# Mutations in a nanobody against a Sphingomonas dehydrogenase-like protein

The target was a short chain dehydrogenase-like proteobacteria domain-containing protein from Sphingomonas, possibly a single domain of it.

Target sequence: MVRLTLESDGDIVSLIRRAEAESIVVVVQASANALWTALARAAIPPLAIERAPDCRVNAVFAEEGAREDDVDAAAVFLDHARSTTGQIIDVRPPGLG

Starting nanobody (residues numbered sequentially): QVQLVESGGGLVQSGDSLRLSCTASGRTKNIPFRGWYRQAPGKRRELVADIGWDENTFYADSVKGRFTISRDNTKDTVYLQMNSLKPEDTAVYYCNALENINGNLYWGKGTQVTVSS

The predicted pose of the binder on its target:
């Protein structure tokens, strides 16, 4: 598994296309830029199709205040589910039901 | 909205077996990702085993061949069968669960496993 971190305003397409792995999990950090966040989210399913079947591509979108342990566990779950690609998990901070 | 309850921990001797259970309650139908972590004194919490919706399992190298994760979706319960226990397995064992959409990640409060020589 390759875990990649995408900071606000980063280029998700270049980040994923450069990676060589059988499994990519992109952790997308919280951003005040709603358009950028929406575009990053929209890119995951097409990039997963582009990289199939040799490389799975999944993402964790960390909301502001999300716990690092929760983000890590979500990424681990996505990596270990070997039939999972193109999936997006939003990890929220504690106390948001 | 989801609570995870571990059971089955205790004090045992080296070479013994224990079976841990983790039952989910609340709005919990068929949570796809379930796992077991452990934390020994002075160490970071580490993954022990997990199971995804595709039934693929993963085990840490330190437990392969001795521990088995399984689940019963009709009971919303995940199990960790621990055979050939060693003092090095002494830890608090935590289960976790990840709901698909919206990324709700839940942790149990933990159950102590102590393995004496």
């Amino acid at each position: 598994m390759v875990r990649l971190t995408l900071e606000s305003d980063g280029d998700i397409v270049s980040l994923i296309r450069r990676a060589e792995a059988e499994s990519i999990v992109v952790v997308v950090q919280a951003s005040a830029n709603a358009l950028w966040t929406a575009l990053a989210r929209a890119a995951i399913p097409p990039l997963a199709i582009e990289r199939a079947p040799d490389c799975r591509v999944n993402a964790v979108f960390a909301e502001e205040g999300a716990r690092e342990d929760d983000v890590d566990a979500a990424a681990v779950f996505l990596d270990h589910a070997r039939s999972t690609t193109g999936q997006i998990i939003d990890v929220r901070p504690p106390g948001l039901g | 909205q989801v609570q995870l309850v571990e059971s089955g921990g205790g004090l045992v001797q080296s070479g013994d077996s224990l079976r841990l259970s983790c039952t989910a309650s609340g709005r919990t139908k068929n949570i796809p990702f379930r796992g077991w972590y452990r934390q020994a004194p002075g160490k970071r919490r580490e993954l022990v085993a997990d199971i995804g919706w595709d039934e693929n399992t993963f085990y840490a190298d330190s437990v392969k061949g001795r521990f088995t994760i399984s689940r019963d979706n009709t009971k919303d319960t995940v199990y960790l069968q621990m055979n050939s226990l060693k003092p090095e397995d002494t830890a608090v064992y935590y289960c976790n669960a990840l709901e698909n959409i919206n990324g709700n990640l839940y942790w149990g409060k933990g159950t102590q496993v102590t393995v004496s020589s």

All structures and outcomes are computed predictions, with no affinity measurements behind them.

## D54H + N56Y + L98T

In the binder's CDR2, Asp54 lay against target Ala81 and Ser83 and hydrogen-bonded to Ser83 and the Arg82 backbone. Binder Asn56 also bonded to Arg82, while Leu98 in CDR3 rested on target Ala74, Phe77 and Ile89. The variant ranked far lower than the starting design, which remained the running best. No reliable pose emerged. Either disrupted hydrogen bonds or lost hydrophobic contact could have been responsible.

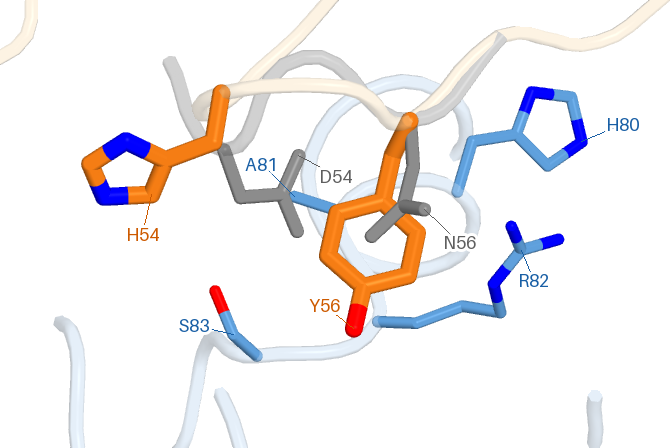
D54H and N56Y near target His80, Ala81, Arg82 and Ser83, with the variant laid onto the earlier pose (old side chains gray, new ones orange, target residues blue). Dashes in these pictures mark polar contacts in a single prediction; only those that persist from model to model count as bonds in the text.

## D50I

Binder Asp50, in CDR2, packed against target Phe77 and His80 and hydrogen-bonded to the histidine. The calculation strongly disfavored isoleucine here, and the complex could not be placed with confidence. Isoleucine has no polar group to offer an imidazole ring, so this single mutation suggested that the bond to His80 was important.

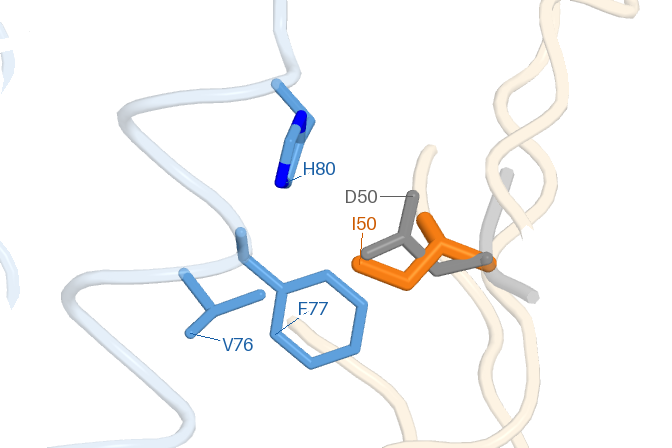
D50I beside target Val76, Phe77 and His80.

## F33S

Phe33, in the binder's CDR1, rested on target Phe77. With serine in its place, the design ranked lower. Ser33 still reached Phe77, but binder Asp54 no longer packed on target Ala81 and Ser83, and binder Asn102 lost its backbone hydrogen bond to target Arg92. Removing the ring may have loosened this particular pose beyond the mutated site.

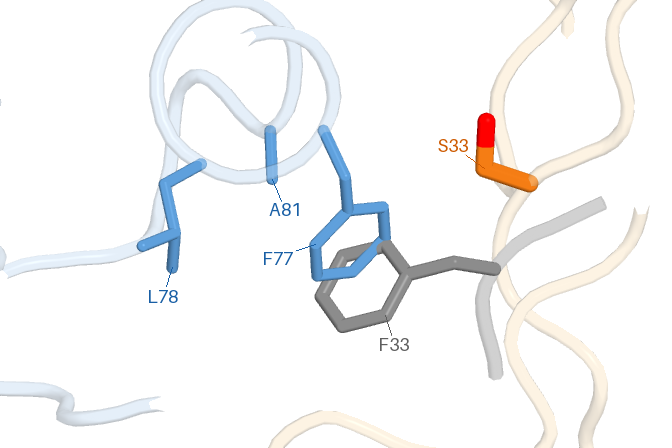
F33S with target Phe77, Leu78 and Ala81.

## R34K + G35Q + N104G

Binder Arg34 and Gly35 in CDR1 only grazed target Phe77, and Asn104 in CDR3 brushed target Asp90 and Arg92. This variant fell far below the running best. Lys34 and Gly104 made no lasting contact, while Gln35 skimmed target Ala73, Val76 and Phe77. Binder Asp50 and Asn96 came off Phe77, and Trp53 lost its hydrogen bond to target Thr84. A side chain at position 35 may have crowded the target helix, although that mutation was not isolated.

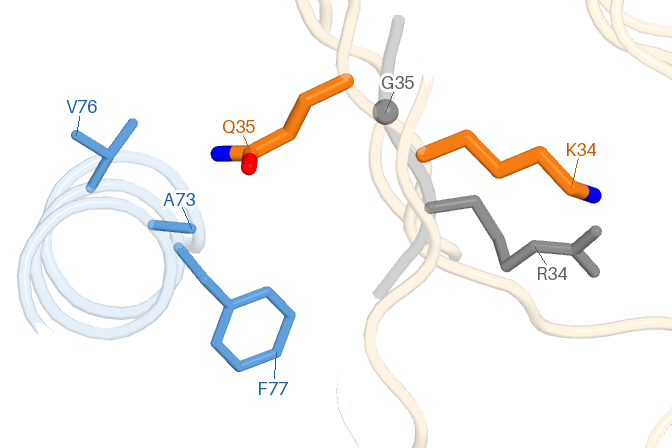
G35Q and R34K near target Ala73, Val76 and Phe77.

## F33S + N102D + G103K

The removal of the binder ring that lay on target Phe77 was combined with two CDR3 mutations. There, the backbones of Asn102 and Gly103 had hydrogen-bonded to target Arg92 and Asp90, respectively. The ranking was essentially unchanged, and the starting design was kept.

Ser33 stayed on Phe77, Asp102 had no stable partner, and Lys103 packed on target Ile89. In the binder framework, Tyr37 and Trp107 gained contact with target Ala73, and Leu47 with Val76. These additions may have offset losses at target Ala74, Phe77 and Ser83.

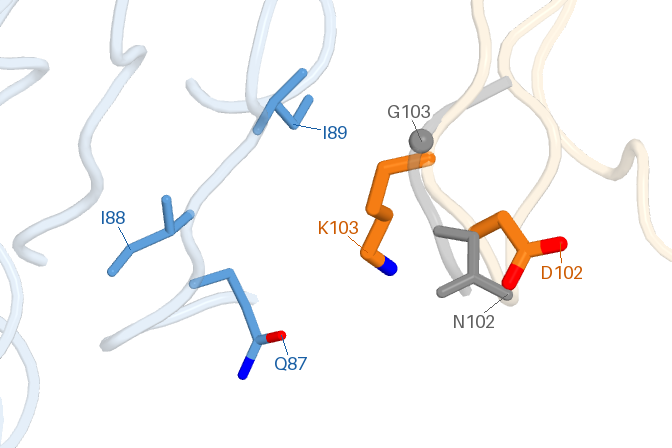
G103K and N102D near target Gln87, Ile88 and Ile89, with the old binder laid onto the new pose.

## W53Y + L98K + E99H

Binder Trp53 hydrogen-bonded to target Thr84, Leu98 covered target Ala74, Phe77 and Ile89, and Glu99 just reached Ile89. The combination was heavily disfavored and gave no dependable pose. Placing a charged lysine on a hydrophobic patch was a plausible cause, though the other mutations could have contributed.

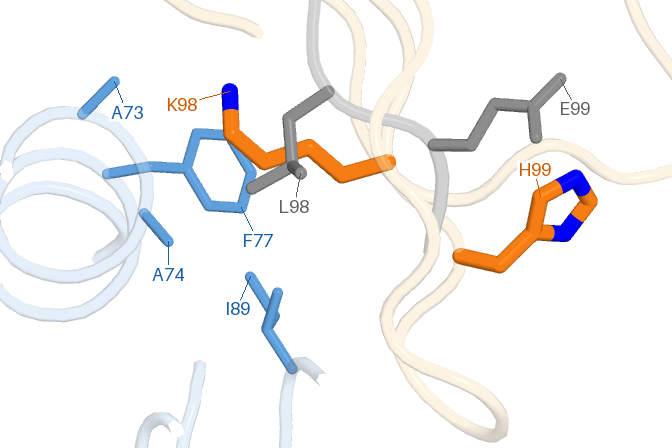
L98K and E99H facing target Ala73, Ala74, Phe77 and Ile89.

## D50L + D54N + L105F

The binder's Asp50 bonded to target His80, and its Asp54 to target Arg82 and Ser83. Leu105, in CDR3, sat against target Asp70, Ala73 and Phe77. Once these were replaced, the design ranked far lower and its placement was uncertain. Leucine, like isoleucine, could not hydrogen-bond to His80, which may have been enough to explain the result.

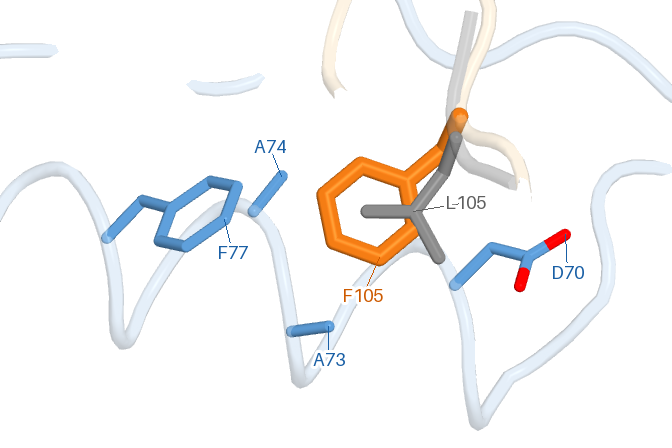
L105F beside target Asp70, Ala73, Ala74 and Phe77.

## G52L

Gly52, in the binder's CDR2, had no consistent contact with the target. The calculation favored leucine, and this variant became the running best.

Leu52 packed against target His80 and Ala81, probably filling space that glycine had left empty. The pose also shifted, bringing binder Tyr37 onto target Ala73, Arg45 onto Asp69, and Ile101 onto Ile89. Binder Trp53 gave up its bond to target Thr84, and Asp54 lost both its packing on Ala81 and its bond to the Arg82 backbone. Those interactions thus appeared to be replaceable.

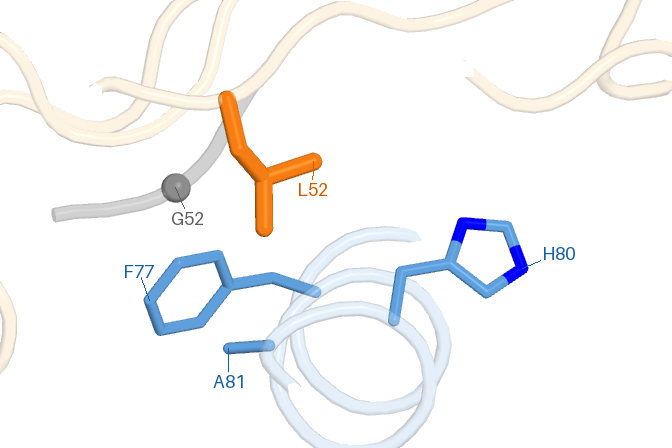
G52L with target Phe77, His80 and Ala81.

## P32L + F58N + N104Q

In the running best, binder Pro32 (CDR1) touched target Phe77, Phe58 (CDR2) lay on target His80, and Asn104 had no regular partner. The variant ranked about level and was not adopted. Leu32 and Asn58 preserved their predecessors' packing, and Gln104 stayed free of the target. An aromatic ring therefore seemed unnecessary at position 58.

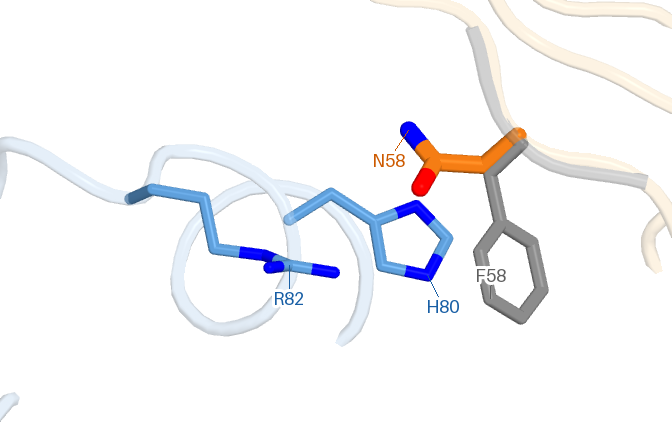
F58N near target His80 and Arg82.

## F58Q + L98A + L105K

Binder Phe58 contacted target His80, Leu98 contacted Phe77, and Leu105 lay along Asp70, Ala73 and Ala74. Changing all three sent the design far down the ranking, with no trustworthy pose. Alanine would cover less of Phe77, and lysine would bring a charge close to two alanines, but the effects could not be separated.

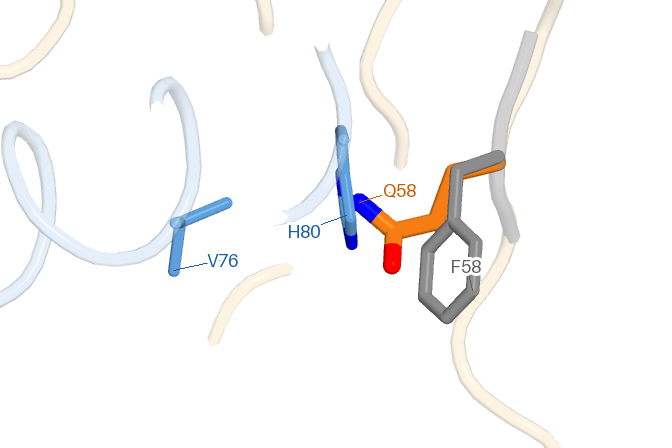
F58Q near target Val76 and His80, with the variant laid onto the earlier pose.

## L105H

Here only binder Leu105, which packed on target Asp70, Ala73 and Ala74, was replaced. Histidine was disfavored relative to the running best. It touched the same residues, so the contacts did not explain the drop. A polar ring may simply suit the alanine surface less well than an aliphatic side chain.

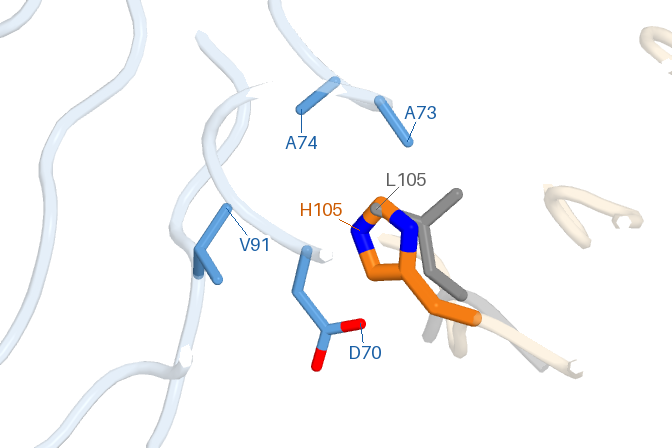
L105H with target Asp70, Ala73, Ala74 and Val91.

## L52S + F58Q + N102M

Binder Leu52 spanned target His80 and Ala81, Phe58 also rested on His80, and Asn102 lightly touched target Ile88. The resulting design ranked far lower.

Ser52 reached only Ala81, Gln58 stayed on His80, and Met102 grazed target Asp90 and Arg92. Binder Arg45 lost its salt bridge to target Asp69, and Ile101 left target Ile89. New packing by binder Phe33 on Ala81 and Leu105 on Phe77 apparently did not compensate. Shrinking residue 52 may have undone the fit that leucine had provided.

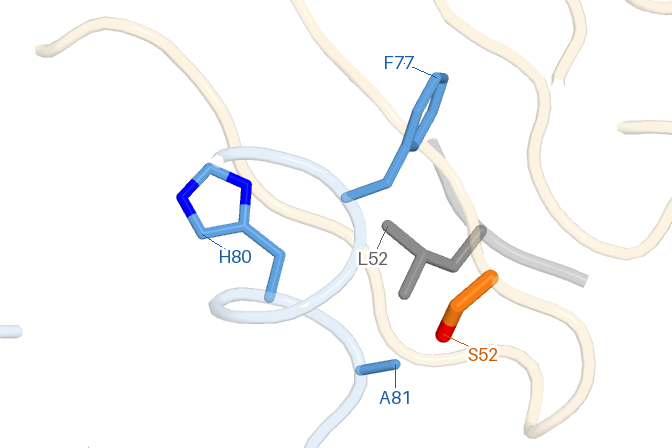
L52S beside target Phe77, His80 and Ala81.

## G103K + N104Q + L105V

Of these CDR3 residues, only Leu105 held steady contact, with target Asp70, Ala73 and Ala74. The calculation had no clear preference, so the running best stood. Lys103 packed on target Ile89, Gln104 brushed Arg92, and Val105 retained Ala73. Binder Tyr37 and Ile101 lost their contacts with Ala73 and Ile89, respectively, so gains and losses may have roughly balanced.

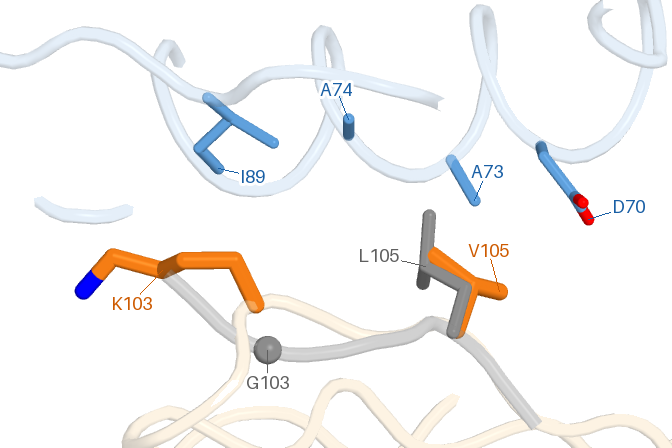
L105V and G103K near target Asp70, Ala73, Ala74 and Ile89.

## D50G + F58E + L105G

Binder Asp50 hydrogen-bonded to target His80, Phe58 packed on the same residue, and Leu105 covered target Asp70, Ala73 and Ala74. This variant was strongly disfavored, and no convincing pose was found. The glycines removed side chains from two separate parts of the interface, and the result again fit a need for Asp50.

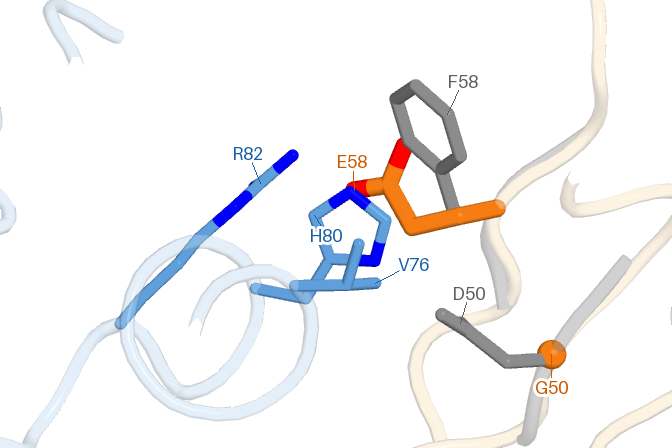
F58E and D50G near target Val76, His80 and Arg82, with the variant laid onto the earlier pose.

## K29S + F58N + L105V

Lys29, in the binder's CDR1, had no persistent target contact. Phe58 lay on target His80, and Leu105 on Asp70, Ala73 and Ala74. Together the mutations ranked higher and were carried forward as the running best.

Asn58 kept the His80 packing and added a hydrogen bond to target Arg82, which phenylalanine's ring could not make. Val105 packed on Asp70, Ser29 stayed clear of the target, and binder Leu47 gained target Val76. The new bond may have helped, but F58N and L105V had each appeared in a level-ranking variant, so no single mutation could be credited.

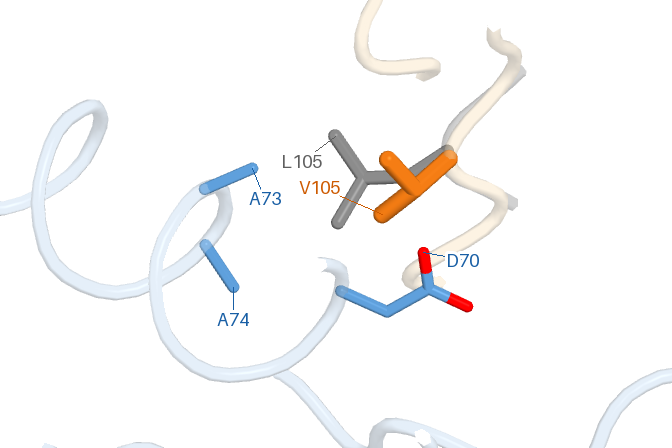
L105V with target Asp70, Ala73 and Ala74.

## F33S + W53S + N58V

Binder Phe33 now packed on target Val76 and Phe77, Trp53 skimmed target Ser83, and Asn58 engaged His80 and Arg82. The variant placed below the running best. Ser33 kept only Phe77, Ser53 lacked a steady contact, and Val58 packed on His80 without bonding to Arg82. That missing bond may have outweighed new packing by binder Asp50 on His80 and Leu52 on Phe77.

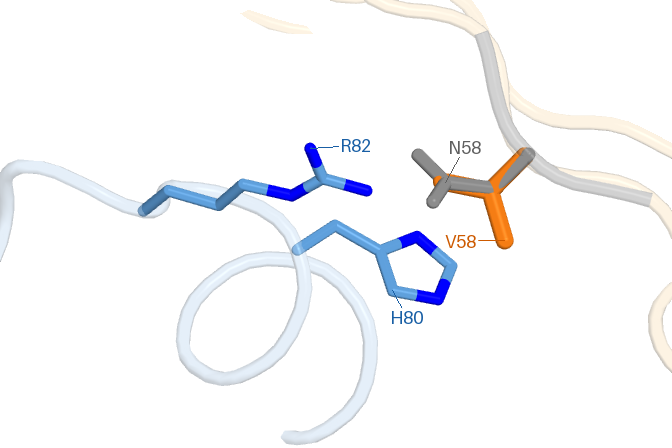
N58V beside target His80 and Arg82.

## I101R

Ile101, in the binder's CDR3, made only glancing contact with target Gln87, Ile88, Ile89 and Asp90. Arginine left the ranking much as it was and was not retained. It found no lasting partner, which suggested that this position contributed little in the current pose.

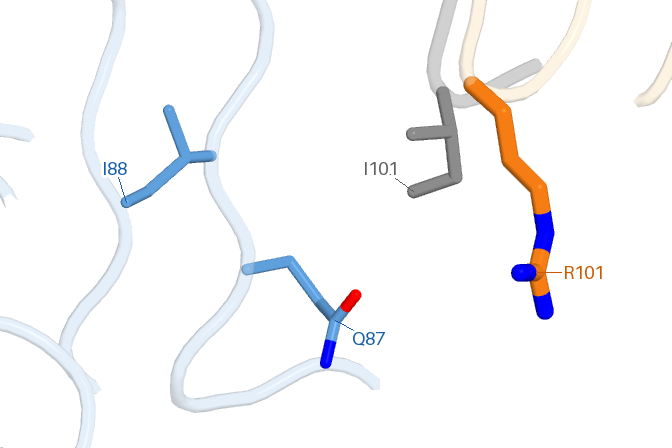
I101R near target Gln87 and Ile88.

## L52F + W53E + N58I

Within the binder's CDR2, Leu52 packed on target His80 and Ala81, Trp53 grazed Ser83, and Asn58 lay on His80 while bonding to Arg82. The calculation disfavored this set by a wide margin.

Phe52 additionally reached target Phe77, Glu53 had no stable contact, and Ile58 kept only the His80 packing. Binder Pro32 came off Phe77, Phe33 off Val76, and Arg45 off Asp69. The larger ring may have displaced its neighbors, and the lost Arg82 bond could have added to the cost.

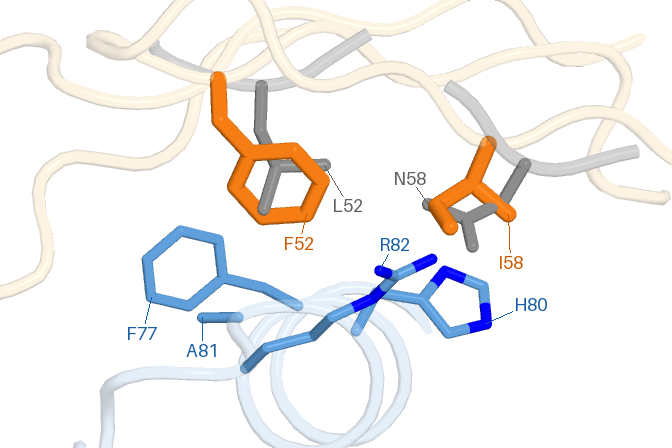
L52F and N58I with target Phe77, His80, Ala81 and Arg82.

## P32L + F33S + N104Q

In the binder, Pro32 touched target Phe77, Phe33 touched Val76 and Phe77, and Asn104 had come to hydrogen-bond with target Arg92. This variant ranked higher and replaced the running best.

Leu32 and Ser33 both packed on Phe77, while Gln104 had no steady contact. Binder Leu52 gained Phe77, and Asp50 added packing on target His80. The small serine may have let CDR2 settle closer. However, the same gains had accompanied F33S in a lower-ranking variant, and F33S alone had been disfavored in the starting design, so any benefit probably depended on the surrounding residues.

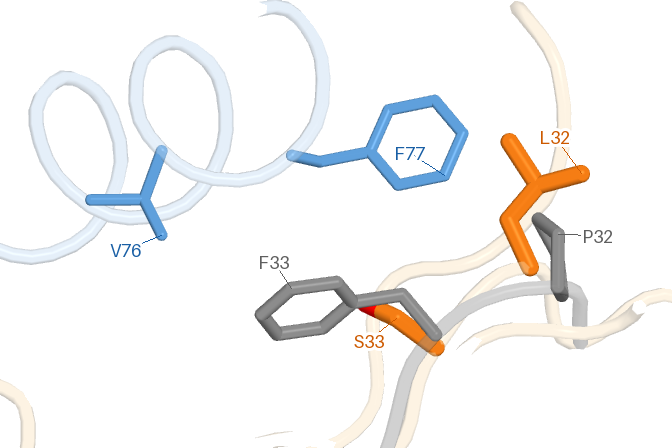
F33S and P32L beside target Val76 and Phe77.

## The best design overall

The last variant was the best. It carried K29S + P32L + F33S + G52L + F58N + N104Q + L105V, ranked far higher than the starting design, and had a confidently predicted interface.

Final sequence: QVQLVESGGGLVQSGDSLRLSCTASGRTSNILSRGWYRQAPGKRRELVADILWDENTNYADSVKGRFTISRDNTKDTVYLQMNSLKPEDTAVYYCNALENINGQVYWGKGTQVTVSS

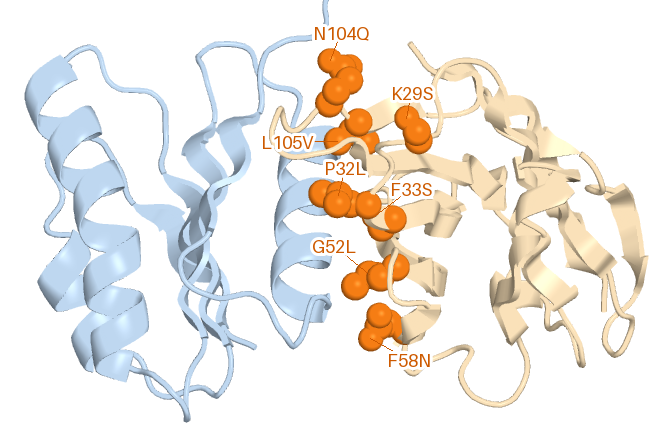
The whole final complex, with the target pale blue, the binder pale orange and side chains that differ from the start as orange spheres.

## What the predictions favor at this target

The modelled interface centered on the target helix bearing Phe77 and His80. Phe77 was surrounded by binder Leu32, Ser33, Leu52, Trp53 and Leu98, a largely hydrophobic set. The predictions favored a medium-sized aliphatic residue at position 52, where leucine gave the only gain traced to a single mutation. Serine at 33 was favored only in combination.

Target His80 and the nearby Arg82 suited short polar partners. In the final design, binder Asp50 hydrogen-bonded to His80, and Asn58 bonded to both. Toward the start of the helix, binder Val105 packed on target Asp70 and Ala73. The framework completed the interface, with Tyr37 on target Ala73, Leu47 on Val76, Trp107 hydrogen-bonded to Asp70, and Arg45 forming a salt bridge with Asp69 despite the like charge of target Arg67 nearby.

The predictions argued most directly against a nonpolar replacement for binder Asp50 and against histidine at 105. Evidence from combined mutations also weighed against shrinking or charging Leu98, putting serine or phenylalanine at 52, adding bulk at 35, and exchanging Asn58 for a branched hydrophobic residue. Binder positions 101 to 104 appeared more tolerant, so the predictions favored preserving the packing on Phe77 and the hydrogen bonds to His80 above all.